The target is BrxF, a P-loop-containing protein of the BREX-3 system from Acidaminococcaceae.

Target sequence: MSQMEEFLKQVEAVQGKEEKVLIVTGKPGSGKSKLLREAAEAKGWDYVDTRLLITEEFLKLLPSERKEQAPAMLTEELAGHRGDVILLDRVQTLFVPVFHIDPKSVIDALGKAYTVVLAWPGYVNDGLLCYDKFDGTESIRISAADYTVWEVE

Starting minibinder sequence: NNEDKEEIYNKALLKLMIYYLKYIRKIVEKDEEDDDDDDDEDDVEEAFIIALSIAEEIPNAEFLEALLKALEEDDVDLLESAAESYLSSQ

Every structure here, and every gain, loss or tie in binding, is a computational estimate rather than a measurement.

## Variant 1: L21R/D42N/E56R

The starting design is the baseline. Binder L21, in helix 1, lies against target I54, T55, E56 and L59. Binder D42 pairs with target R90, and binder E56 meets target V98 and H100. In the L21R/D42N/E56R variant, predicted recognition is far poorer than in the baseline, and no reliable pose emerges. Arginine probably suits the partly nonpolar site at 21 badly, though all three substitutions change charge.

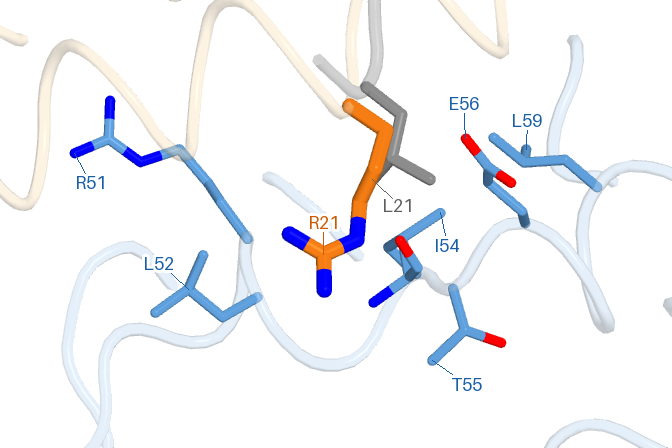
L21R near target I54, T55, E56 and L59, with the old side chain gray, the new one orange and target residues blue. These views use one predicted model apiece and draw its polar contacts as dashes; the description keeps to bonds found in a majority of the models.

## Variant 2: L21F/D31E/L52T

Alongside L21, this changes binder loop residue D31, which has no stable partner, and binder L52, which rests on target V98 from helix 2. Predicted binding under L21F/D31E/L52T is severely impaired, and the binder cannot be placed with confidence. Phenylalanine may crowd position 21, or threonine may cover V98 too poorly.

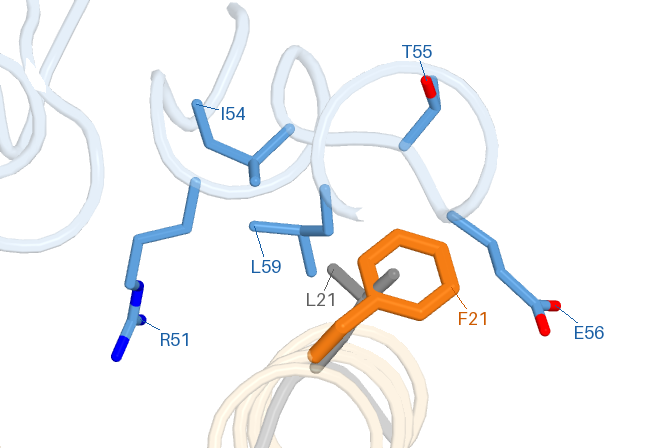
L21F beside target I54, T55, E56 and L59.

## Variant 3: M17R/R25K/E45T

Binder M17 touches target L59 and V98, binder R25 hydrogen-bonds to the backbone of target L52 and I54, and binder E45 forms a salt bridge with target R51. When M17R/R25K/E45T is introduced, modelled binding weakens and the pose becomes uncertain. Placing a charge between two hydrophobic residues is a plausible cost, as is disturbing either polar contact.

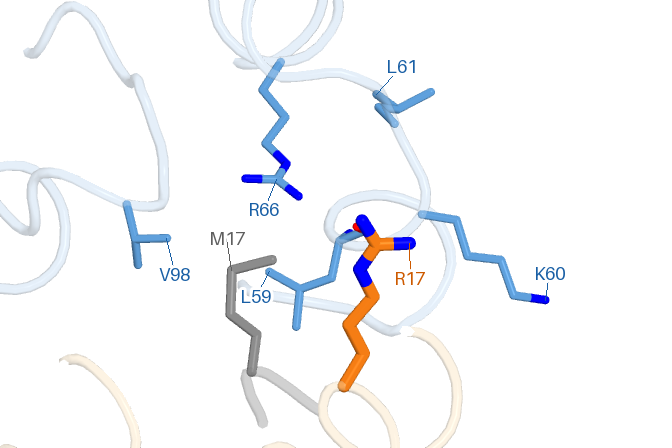
M17R with target L59, K60 and V98.

## Variant 4: L14K

Binder L14, in helix 1, sits against target L59 and K60. In the L14K variant, predicted recognition about equals the baseline's. The lysine lands near the like charge of K60 and the pose shifts, parting binder M17 from target V98 and binder D42 from target R90. The contacts do not explain why this costs so little. The baseline stays.

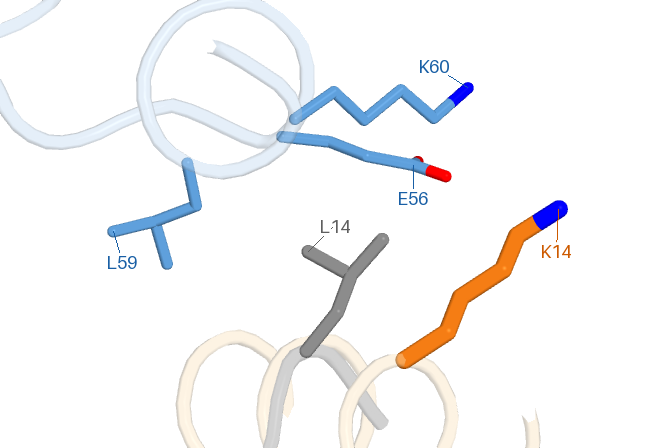
L14K next to target E56, L59 and K60.

## Variant 5: E41S

Binder E41 lies in the acidic loop after helix 1, with no lasting target contact. Predicted binding under E41S is improved, and this variant becomes the baseline. The serine finds no steady partner either, and the salt bridge from binder D42 to target R90 disappears, so that pair seems dispensable. Less charge crowding within the loop might help, but the contacts do not account for the gain.

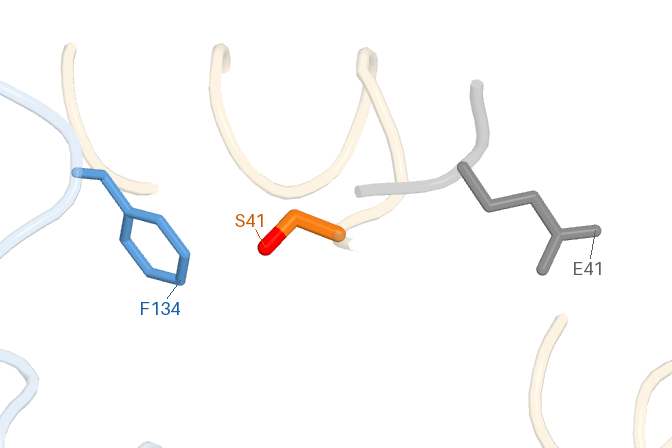
E41S and target F134, with the old binder laid onto the new pose.

## Variant 6: E45T/I49M/L52F

In helix 2, binder E45, I49 and L52 meet target R51, V96 and V98, respectively. When E45T/I49M/L52F is introduced, computed binding is essentially unchanged, and the baseline is kept.

In a shifted pose, T45 only grazes R51, which pairs with binder E33 instead. Binder M49 reaches target F95, V96 and K133, while F52 spans V96 and V98. Binder L13 and M17 pick up target V98 and F99, and binder E56 stops packing against target H100. Broader hydrophobic contact may offset the losses.

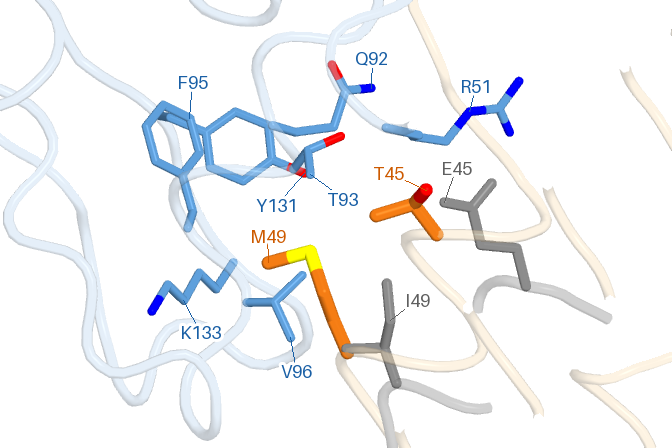
I49M and E45T among target R51, T93, F95, V96 and K133.

## Variant 7: I24L/D38N/L52Y

Binder I24 leans on target R51, binder D38 brushes target P28, and binder L52 covers target V98. In the I24L/D38N/L52Y variant, predicted recognition falls far below the baseline, with no dependable pose. Since the previous variant accommodates a ring at 52, tyrosine's hydroxyl may be a poor fit, but either accompanying substitution could be responsible.

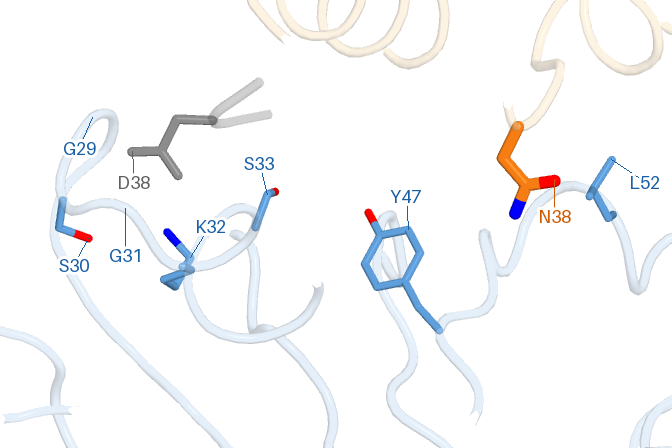
D38N near target G29, S30 and G31, with the variant laid onto the earlier design's pose.

## Variant 8: I49M

Here binder I49, which contacts target V96, is replaced alone. Predicted binding under I49M is impaired. Methionine keeps V96 and adds target F134, so touching more residues is no guarantee of a gain. Its flexible chain may pay more to settle than the branched isoleucine. This hints that the other substitutions in variant 6 compensate for it.

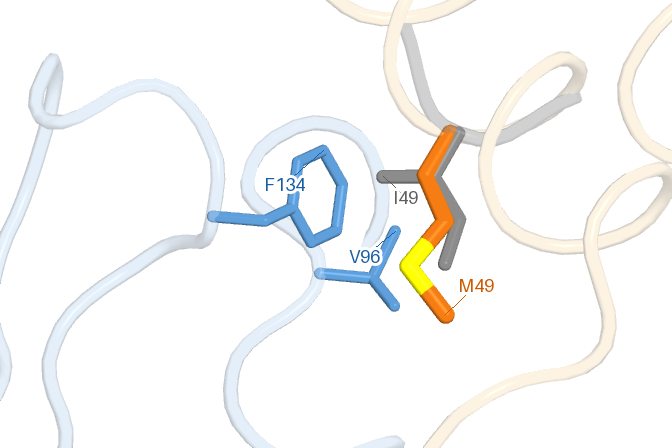
I49M with target V96 and F134.

## Variant 9: I27Q

Binder I27, late in helix 1, makes only glancing contact with target R51. When I27Q is introduced, modelled binding weakens sharply and no trustworthy pose remains. So slight a contact cannot explain this. The isoleucine may instead support the binder's own fold in a way that polar glutamine cannot.

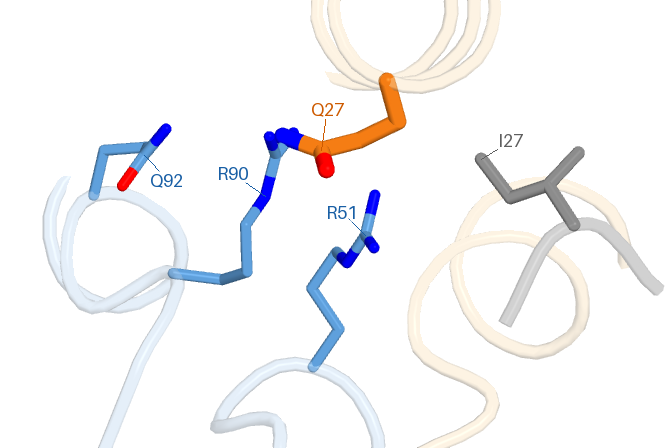
I27Q near target R51, R90 and Q92, with the variant laid onto the earlier design's pose.

## Variant 10: D31L/D38E/E56A

Binder D31 has no regular partner and D38 skims target P28. Binder E56 lies against target V98 and H100, hydrogen-bonding to the histidine. In the D31L/D38E/E56A variant, predicted recognition is much poorer than in the baseline, and placement is unreliable. Alanine cannot make that bond and offers little surface, although the loop substitutions may matter as much.

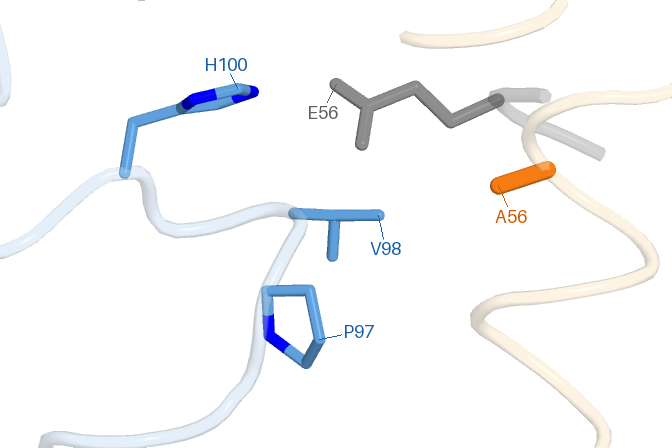
E56A by target P97, V98 and H100, with the variant laid onto the earlier design's pose.

## Variant 11: D34T/E45R/E46Q

Binder D34 lightly touches target R37, binder E45 pairs with target R51, and binder E46 now has no steady contact. Predicted binding under D34T/E45R/E46Q is heavily impaired. Binder T34 grazes target S33, R37 and R90, and Q46 meets target F134, but R45 loses the salt bridge and only brushes target Q92. Removing three acids and adding a base probably suits this arginine-rich surface poorly.

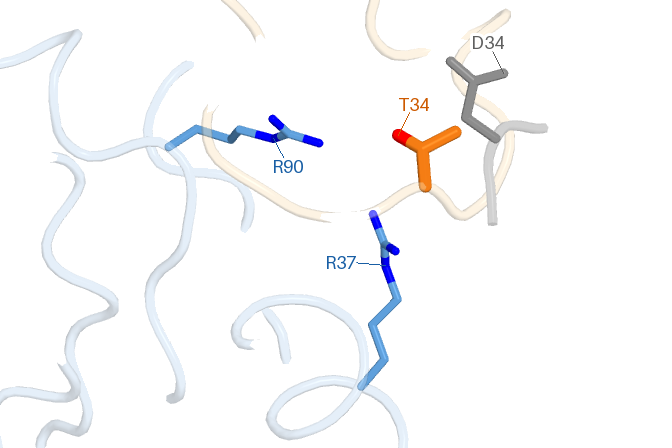
D34T with target R37 and R90, the old binder laid onto the new pose.

## Variant 12: L21I/D38E/S41E

Binder L21 occupies its site on target I54 through L59, binder D38 is at the edge of target P28, and binder S41 has no stable partner. When L21I/D38E/S41E is introduced, computed binding weakens greatly, leaving no credible pose. S41E undoes an earlier gain, and isoleucine's branching near the backbone may fit position 21 less well than leucine. D38E could also contribute.

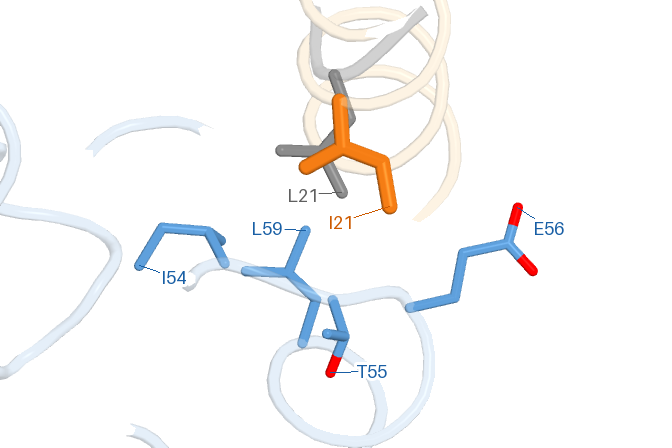
L21I against target I54, T55, E56 and L59.

## Variant 13: L52F/S53Q/N60S

Binder L52 rests on target V98, binder S53 just reaches target P97 and V98, and binder N60 is a loop residue without steady contact. In the L52F/S53Q/N60S variant, predicted recognition is greatly improved, making it the new baseline.

Binder F52 covers target V96 and V98, Q53 hydrogen-bonds to target D135, and S60 remains unengaged. As in variant 6, binder L13 and M17 gain target V98 and F99. Binder E56 trades target H100 for P97, so the histidine bond appears optional. A fuller hydrophobic patch with a polar bond beside it likely explains the gain, though no substitution is isolated.

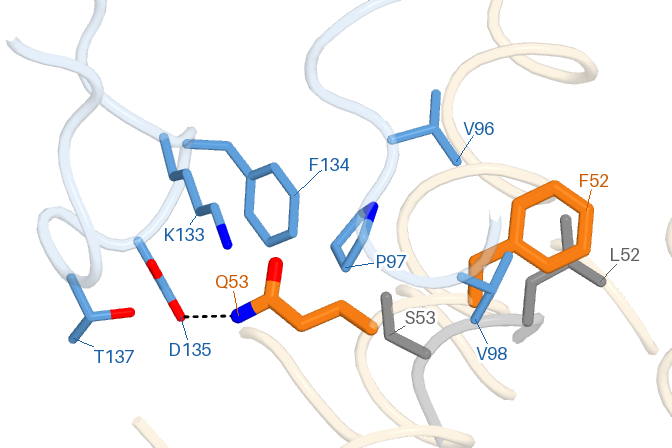
S53Q and L52F with target V96, P97, V98 and D135.

## Variant 14: R25K/D38E/S89E

Binder R25 now hydrogen-bonds to the backbone of target R51, L52 and I54. Binder D38 grazes target R90, and binder S89, in helix 4, has no lasting contact. Predicted binding under R25K/D38E/S89E is strongly impaired.

K25 only brushes target L52, and neither new glutamate finds a stable partner. The pose shifts, costing the binder its D35 salt bridge to target R37, its E45 packing on target R51 and its Y86 hydrogen bond to target D135. Lysine probably cannot reproduce the spread of hydrogen bonds from arginine's guanidinium group.

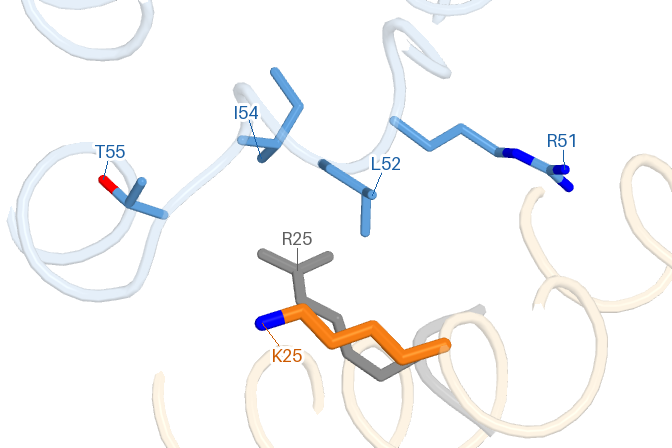
R25K beside target R51, L52 and I54.

## Variant 15: R25K/D38E/I50M

The same substitutions at R25 and D38 are joined by one at binder I50, which sits against target F134. When R25K/D38E/I50M is introduced, modelled binding is much weaker. K25 and M50 hold no steady contacts, and E38 only skims target G29. Binder E56 regains its bond to target H100, but binder Y86 and L87 release target D135 and F134. Loss of the arginine's backbone bonds is again a likely cause, though D38E is common to both variants too.

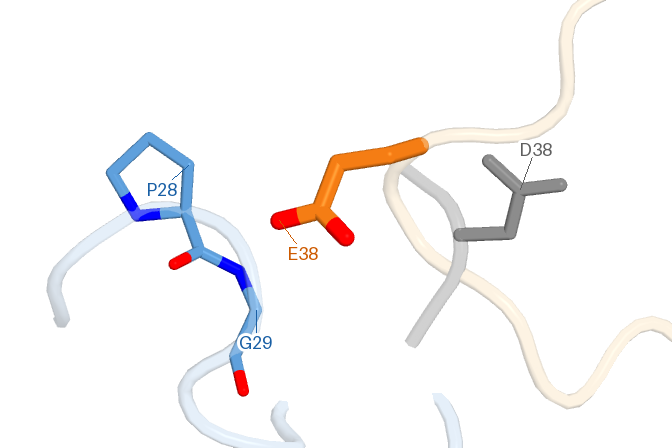
D38E near target P28 and G29.

## What the target favors

The best design is variant 13, which carries E41S/L52F/S53Q/N60S. It is predicted to bind far better than the starting design, with a confidently modelled interface.

Final sequence: NNEDKEEIYNKALLKLMIYYLKYIRKIVEKDEEDDDDDDDSDDVEEAFIIAFQIAEEIPSAEFLEALLKALEEDDVDLLESAAESYLSSQ

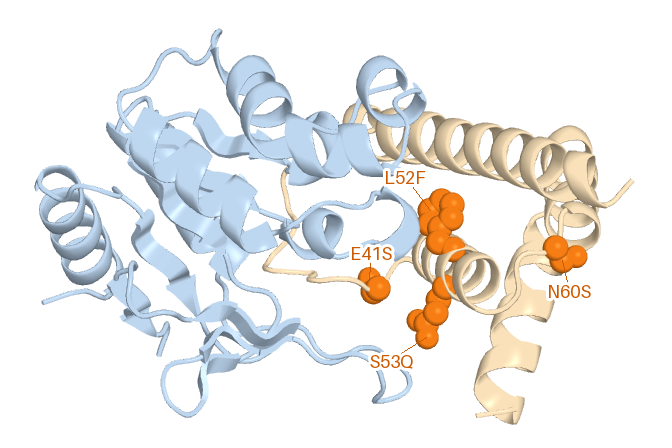
The final complex, with the target pale blue, the binder pale orange and side chains that differ from the start as orange spheres.

The predictions favor hydrophobic coverage of two target patches. Binder L14, M17, I18 and L21 cover the stretch from target I54 to K60, while binder L13, M17, Y20, I49 and F52 cover target V96, V98 and F99. Binder I50 and L87 add packing on target F134. Isoleucine is preferred to methionine at 49, and phenylalanine at 52 belongs to the strongest combination.

Around these patches, the models favor an arginine at binder 25 to bond with the target backbone, and hydrogen-bond donors at 53 and 86 for target D135. Binder acids at 35 and 45 pair with target R37 and R51, and binder D37 bonds to the backbone of target S30 and G31. At binder 41, serine does better than glutamate.

The clearest substitutions to avoid are I27Q and I49M on its own. Every variant altering binder L21, R25 or D38 is also predicted to bind worse, as is the one reversing the charge at 45, but these always carry other substitutions, so the individual blame is uncertain.